# Tuning a minibinder against thiopurine S-methyltransferase

The starting design is a 68-residue minibinder that pairs its three strands with the backbone of its target, a gammaproteobacterial thiopurine S-methyltransferase, and rests a helix against the target's strands. All structures and outcomes here come from prediction, and none has been measured.

Target: MYQGENITLYCGDYFALDKSVLKSVSAVYDRAALVALAVDLRAKYAQHLYSIISNDCRVLLLTLNYPQSQISGPPFAVDEDEVVSLFSKGFKCQQLQCFDDIKNELKFLRAGVDFIEKATYCLHKTGA

Starting binder: QTLEKIELPKDNKKIQELAKNPRTVKDLEKFAEAISEYLGMGPMAVVLMTDKDGNKYLVLIPFKFISN

The predicted pose of the binder on its target:
């Protein structure tokens, strides 16, 4: 049971982060990182995440889904099918929450976007 | 592009308090915003990692480095 906390701050390229500086990562929170990546980088992101975290690690992932034709990225629309596809190898994926929040997204509302679904996922690295 | 380790500001009590025990998504967002303001950086993606010993690794990714 831990009483104290240490925090190390990194700034820069996520892909440069690896096990040489990380120890048995068991929890991850992803805010706006996946949805900031173009499609060809999202698969690399998922593969890298898998390689740097420990078995049984839980990942809290926040995504946006909206009609991409109605506004360009970034951020980009990443729906549930894509999340499952990106993380199907090695993770158990569970959507915890999904709701339309267009009323609180002024940029998207002004652009005429019909909806913006905000979703939260738990990704669990299962070890196999 | 490389990954730089940045020393957490010891004299900033707001950042130190936010770093102690981020329990919710809102706590983590407040922490990321406070760090971004302290460093004078624009909007950024945040990945927070916690290891089994309770050590936390906050990775700040400026959007200019991850957009195409």
């Amino acid at each position: 049971m831990y009483q104290g906390e240490n925090i190390t701050l990194y700034c820069g390229d996520y892909f440069a982060l690896d096990k040489s500086v990380l120890k048995s990562v068991s929890a991850v929170y992803d805010r706006a990182a996946l949805v900031a990546l173009a499609v060809d980088l999202r698969a690399k992101y998922a593969q890298h995440l898998y390689s740097i975290i420990s078995n049984d690690c839980r990942v809290l992932l926040l995504t946006l889904n909206y009609p991409q034709s109605q506004i360009s990225g970034p951020p980009f629309a990443v729906d549930e099918d894509e999340v499952v596809s990106l993380f199907s190898k090695g993770f158990k994926c569970q959507q915890l929450q999904c709701f339309d929040d267009i009323k609180n997204e002024l940029k998207f509302l002004r652009a005429g976007v019909d909806f913006i679904e905000k979703a939260t996922y738990c990704l669990h690295k299962t070890g196999a | 592009q490389t990954l730089e380790k940045i020393e957490l500001p010891k004299d900033n009590k707001k950042i130190q308090e936010l770093a102690k025990n981020p329990r919710t998504v809102k706590d983590l967002e407040k922490f990321a915003e406070a760090i971004s303001e302290y460093l004078g950086m624009g909007p950024m993606a945040v990945v927070l990692m916690t290891d089994k010993d309770g050590n936390k690794y906050l990775v700040l990714i400026p959007f200019k480095f991850i957009s195409n």

Binder strands 1 and 3 hydrogen-bond along the target segment from N6 to G12, while strand 2 follows target S26 to R31. Binder helix 2 touches target L9, Y29 and R31. Below, residues belong to the binder unless labelled as the target's, and each round is compared with the parent sequence, the best design up to that point.

## Round 1: D53N

For D53N, the predicted call is no difference. D53 forms a salt bridge with target K23, whereas asparagine finds no lasting partner. That loop salt bridge apparently contributes little, and the parent sequence stays.

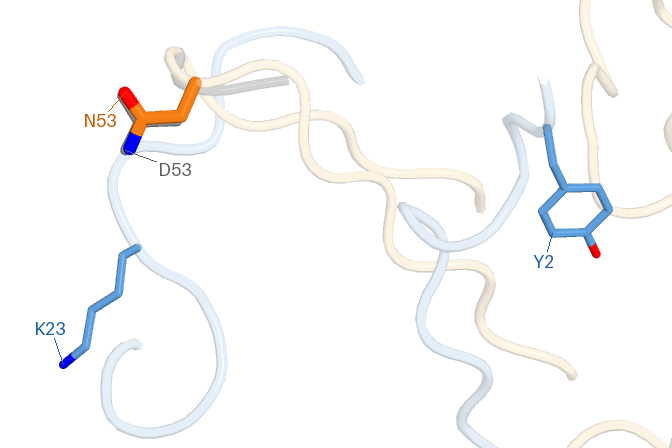
D53N near target Y2 and K23, with the old side chain gray, the new one orange and target residues blue. The close-ups each come from a single predicted structure, whose polar contacts are dashed; only those that persist from model to model count as bonds in the text.

## Round 2: Y57L

Y57L is flagged as probably indistinguishable from the parent sequence in predicted binding. Leucine keeps the contact with target L22 and adds target T8 and Y10, but the extra packing brings no evident benefit, so Y57 remains.

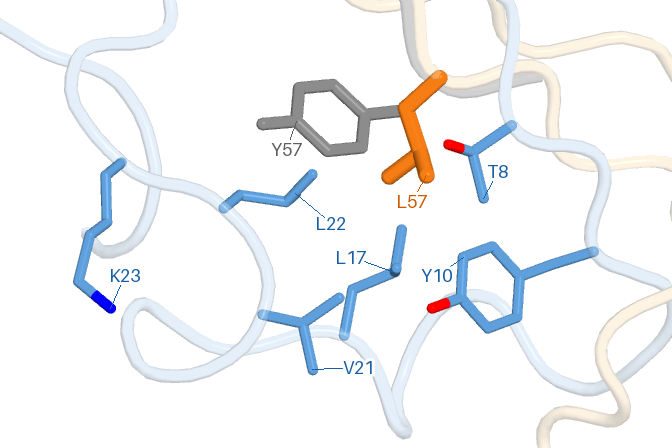
Y57L among target T8, Y10 and L22.

## Round 3: F31I and N55V

With F31I and N55V, binding is expected to stay level. Neither side chain at position 31 holds a steady target contact, and V55 only grazes target N6 and T8, much as asparagine grazes the former. Neither replacement is kept.

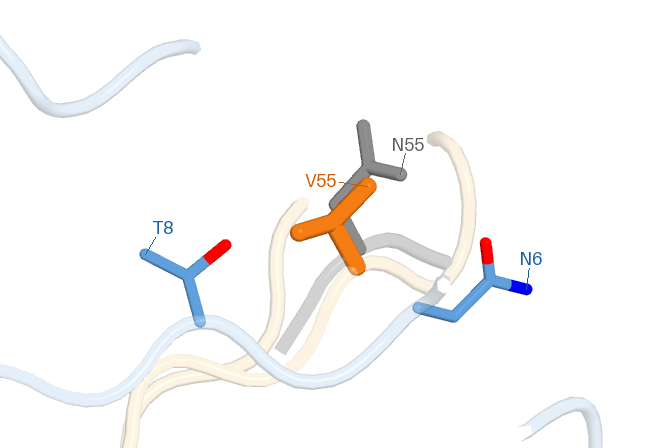
N55V beside target N6 and T8.

## Round 4: E4L and S67T

E4L with S67T gets a computed call of no difference, leaving the parent sequence unchanged. Position 4 bonds to target C11 through its backbone, which leucine does equally well. Position 67 stays out of steady contact.

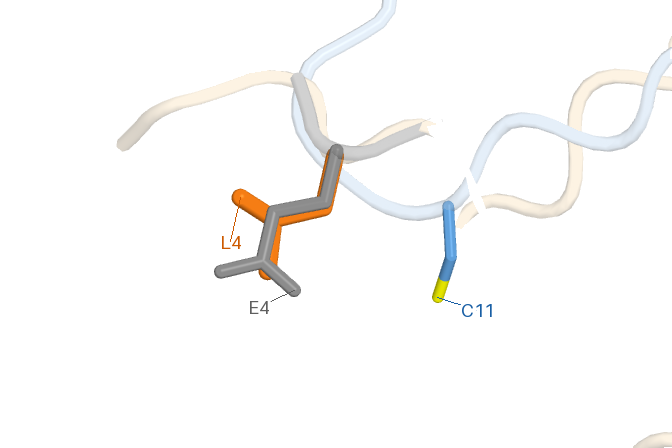
E4L beside target C11.

## Round 5: V46Y and I66L

The prediction flags V46Y with I66L as probably tighter, and both carry forward. Y46 retains valine's backbone bond and packing with target R31, while L66 covers target A36 and L37 as isoleucine does. Elsewhere, Y57 gains target T8 and L60 gains target C11, though M44 loses a hydrogen bond. These contacts do not reveal which replacement helps.

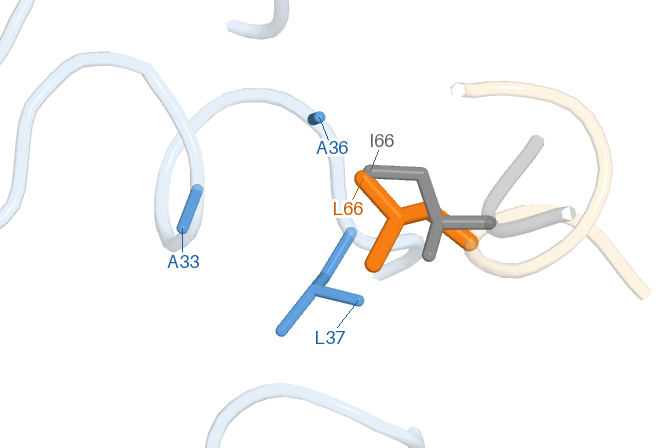
I66L near target A33, A36 and L37.

## Round 6: E29D and A45P

Once E29D and A45P are in, binding is expected to increase greatly, and both join the parent sequence. The shorter D29 keeps the salt bridge to target R31. P45 extends alanine's packing on target A32 and A33 to target A36. Proline also restricts the backbone and may steady the loop entering strand 2, although this pair cannot separate the two effects.

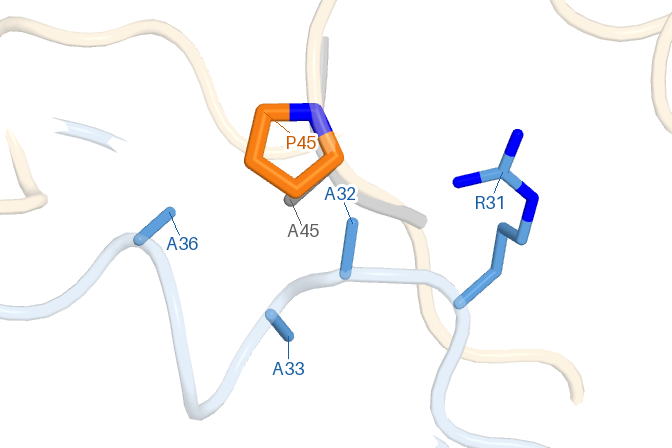
A45P against target R31, A32, A33 and A36.

## Round 7: R23L and D51W

For R23L with D51W, the predicted call is far worse, and both are dropped. Position 23 has no steady contact either way. D51 lightly brushes target K23 through S26, whereas tryptophan brushes only target S24 and the binder shifts. The rigid indole may fit poorly beside this loop.

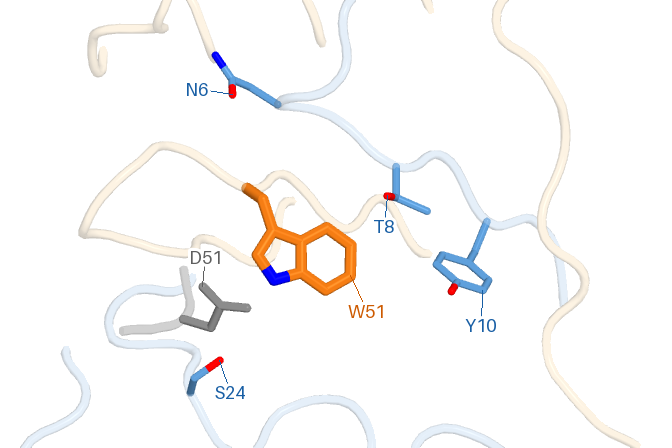
D51W with target N6, T8, Y10 and S24, the old binder overlaid on the new pose.

## Round 8: K5I and I6M

K5I with I6M is flagged as probably looser in the model, so neither is kept. Lysine lies across target T8 and Y10, but isoleucine reaches only the tyrosine. M6 retains the contacts with target L9 and C11. Lost reach at position 5 or altered shape at position 6 could be responsible.

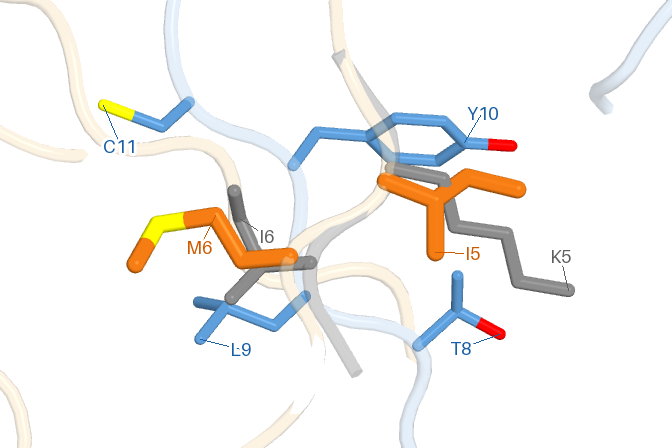
K5I and I6M along target T8, L9, Y10 and C11.

## Round 9: P45A and F65Y

With P45A and F65Y, binding is expected to decrease, and the parent sequence stands. Alanine gives up target A36, while Y65 sits on target G12 and D13 just as phenylalanine does. Losing the proline is the likelier cause.

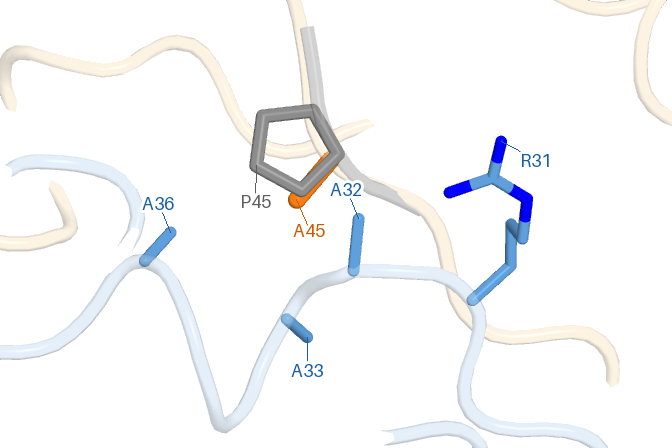
P45A against target R31, A32, A33 and A36.

## Round 10: D51T and F65R

D51T with F65R draws a computed call of worse and is set aside. Threonine packs more closely on target K23 to V25, but arginine loses the ring's contact with target G12 and only skims target D13. A flat ring probably suits that glycine surface better, though threonine may share the blame.

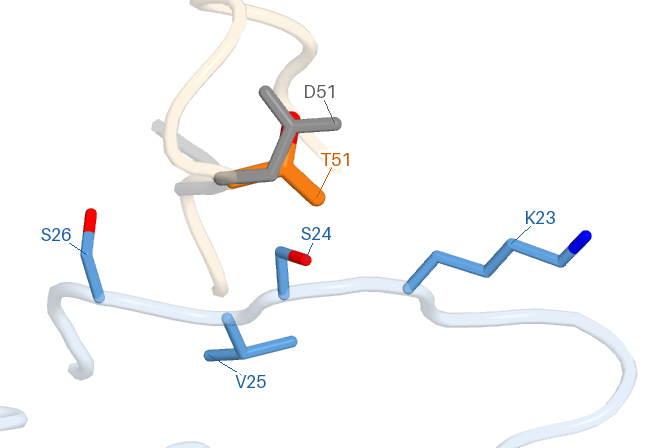
D51T beside target K23, S24, V25 and S26.

## Round 11: L3I and V25I

The prediction flags L3I with V25I as probably indistinguishable from the parent sequence, which stays. I3 touches the same target Y10, G12, A16 and L17 as leucine, and I25 still meets target Y29. Both sites seem to accept similar aliphatic side chains.

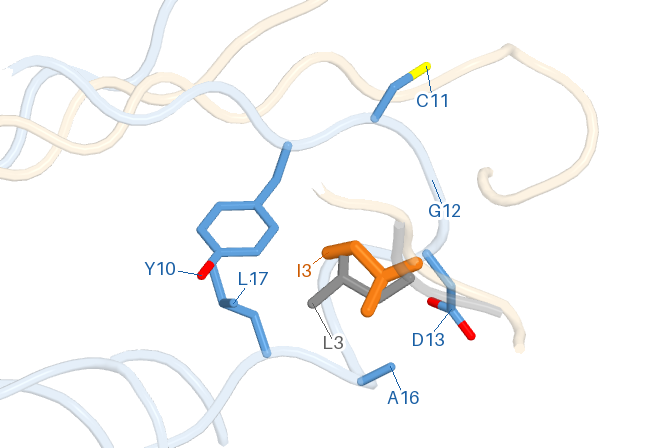
L3I among target Y10, G12, A16 and L17.

## Round 12: D51L and P62Y

Once D51L and P62Y are in, binding is expected to fall sharply, so both are discarded. L51 loses aspartate's light touch on the target loop, and position 62 moves from target C11 and G12 to target A32 as the binder shifts. Replacing a compact proline with tyrosine may disrupt the fit, but neither change is isolated.

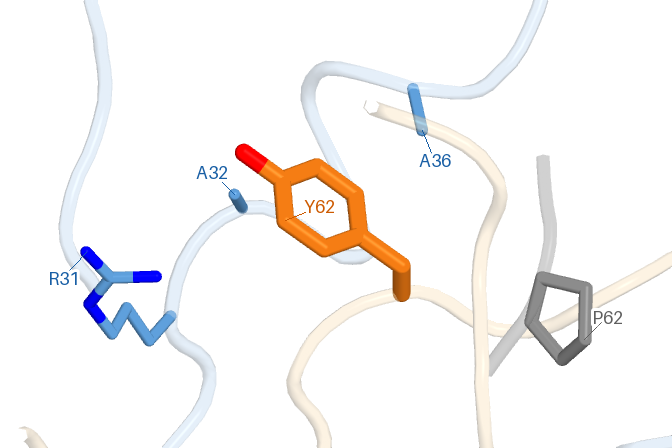
P62Y with target R31, A32 and A36, the old binder overlaid on the new pose.

## Round 13: N21H and I61F

For N21H with I61F, the predicted call is worse, and neither carries forward. Position 21 has no steady contact before or after. F61 keeps target Y14 and adds target D13 and A33, yet L66 loses its backbone bond to target A38. The larger ring may displace the binder's tail.

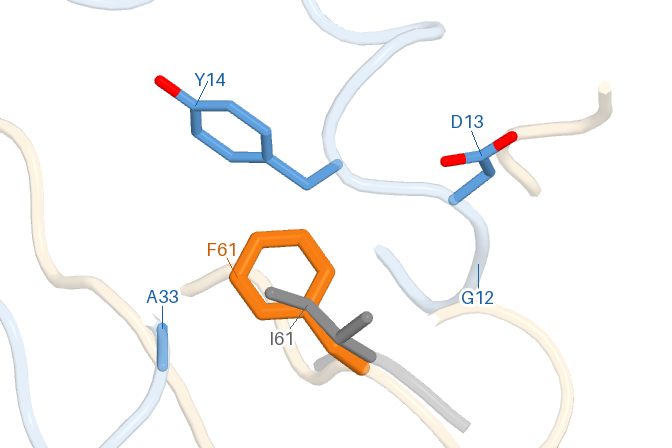
I61F among target G12, D13, Y14 and A33.

## Round 14: L60I and F65Y

L60I with F65Y is flagged as probably level in predicted binding and is not adopted. I60 keeps the backbone bonds to target Y10 and G12 but loses packing on target C11. Y65 preserves the ring contacts, and its apparent harmlessness here points further toward P45A as the cost in round 9.

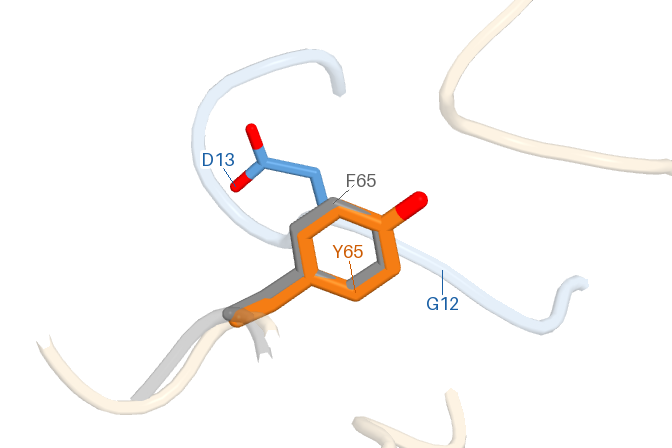
F65Y over target G12 and D13.

## Round 15: D29E and D51M

With D29E and D51M, binding is expected to match the parent sequence, which is retained. Either acid pairs with target R31, hinting that proline drives the gain in round 6. Flexible methionine settles against target L22, K23 and V25, so position 51 apparently need not be small or charged.

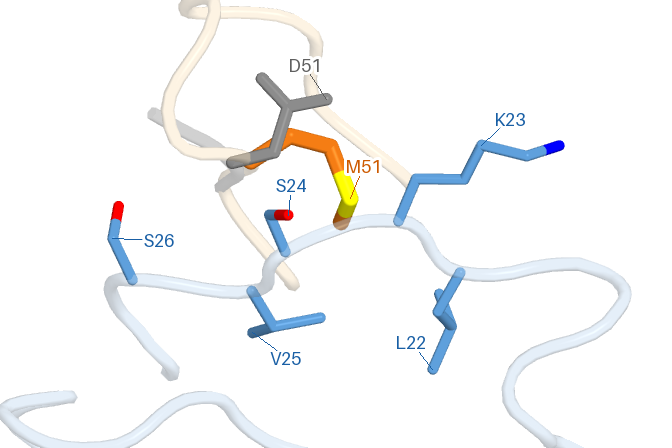
D51M beside target L22 through S26.

## Round 16: I6K and F65Y

I6K with F65Y gets a computed call of worse, and both are dropped. Each position keeps its partners, but F31, L39 and L58 lose packing on target L9, C11 and I7, respectively. Given round 14, lysine is the likelier culprit, perhaps because it brings charge into a hydrophobic patch.

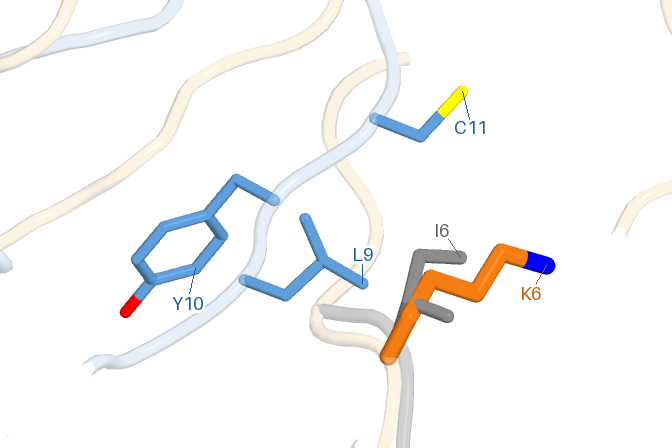
I6K against target L9, Y10 and C11.

## Round 17: L48V and D51W

The prediction flags L48V with D51W as probably far looser, and the parent sequence stands. The binder docks differently: position 48 trades its backbone bond with target Y29 for one with target T8, and W51 has no steady contact. Both W51 variants fare very badly, which implicates tryptophan without clearing valine.

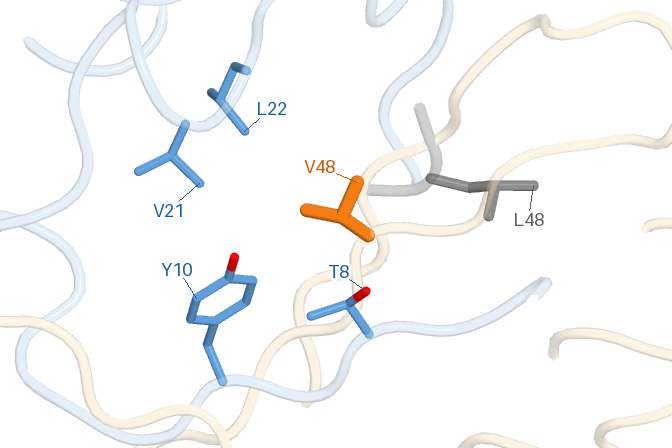
L48V with target T8, Y10, V21 and L22, the old binder overlaid on the new pose.

## Round 18: L48F

Once L48F is in, binding is expected to increase, and it enters the parent sequence. Phenylalanine keeps the backbone bond to target Y29 and adds packing that leucine lacks in the parent sequence. This lone replacement earns the credit, plausibly through contact between the two aromatic rings.

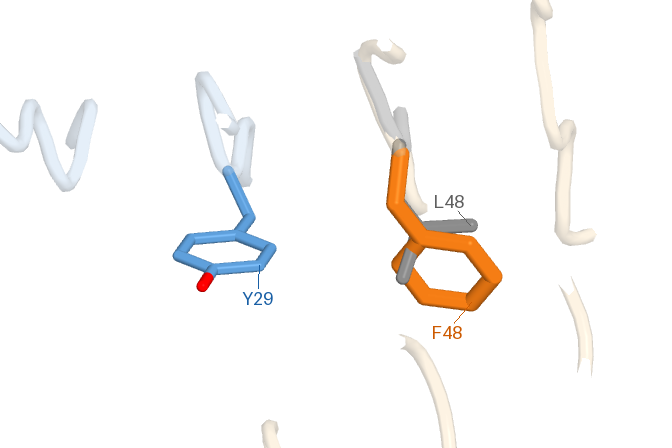
L48F beside target Y29.

## Round 19: L28I and F63P

For L28I with F63P, the predicted call is better, and both are kept. I28 stays against target Y29, which now also gains packing and a hydrogen bond from D29. P63 gives up a faint contact with target A36, which P45 picks up. A better-seated helix, a stiffer loop or both could explain the gain.

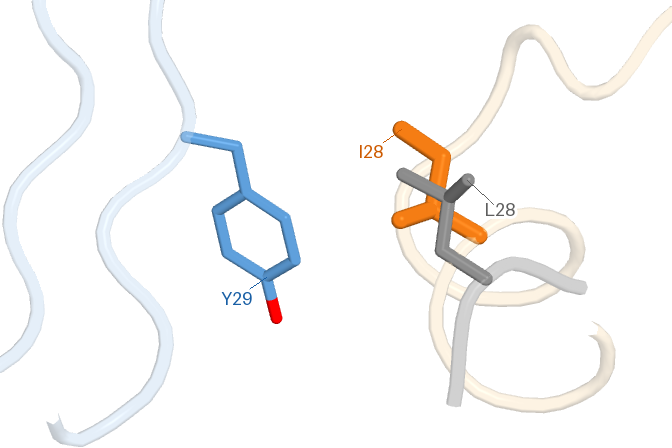
L28I beside target Y29.

## The final design and what the target wants

The best design carries L28I, E29D, A45P, V46Y, L48F, F63P and I66L, and is predicted to bind far better than the start.

Final binder: QTLEKIELPKDNKKIQELAKNPRTVKDIDKFAEAISEYLGMGPMPYVFMTDKDGNKYLVLIPPKFLSN

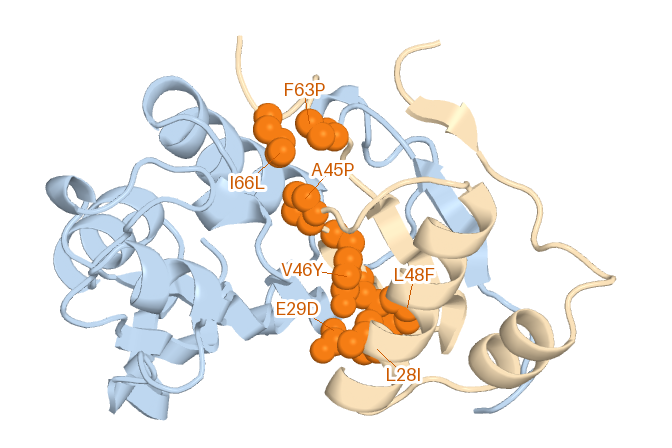
The final complex, with the target pale blue, the binder pale orange and side chains that differ from the start as orange spheres.

The predictions favor keeping the backbone pairing made by positions 4, 6, 46, 48, 50, 56, 58 and 60, with mostly hydrophobic packing around it. The clearest preference is an aromatic ring at position 48 against target Y29, which V25, I28, D29 and Y46 also surround. Paired replacements suggest proline at 45 against the target's alanines, either acid at 29 facing target R31, an aliphatic side chain at 3, and phenylalanine or tyrosine at 65 over target G12.

They also favor retaining K5, I6, I61 and P62, and avoiding tryptophan at 51, positive charge at 6 or 65, and large rings at 61 or 62, though each warning rests on paired replacements. Extra contacts alone are a poor guide: the favored side chains fit the target while leaving the paired strands in place.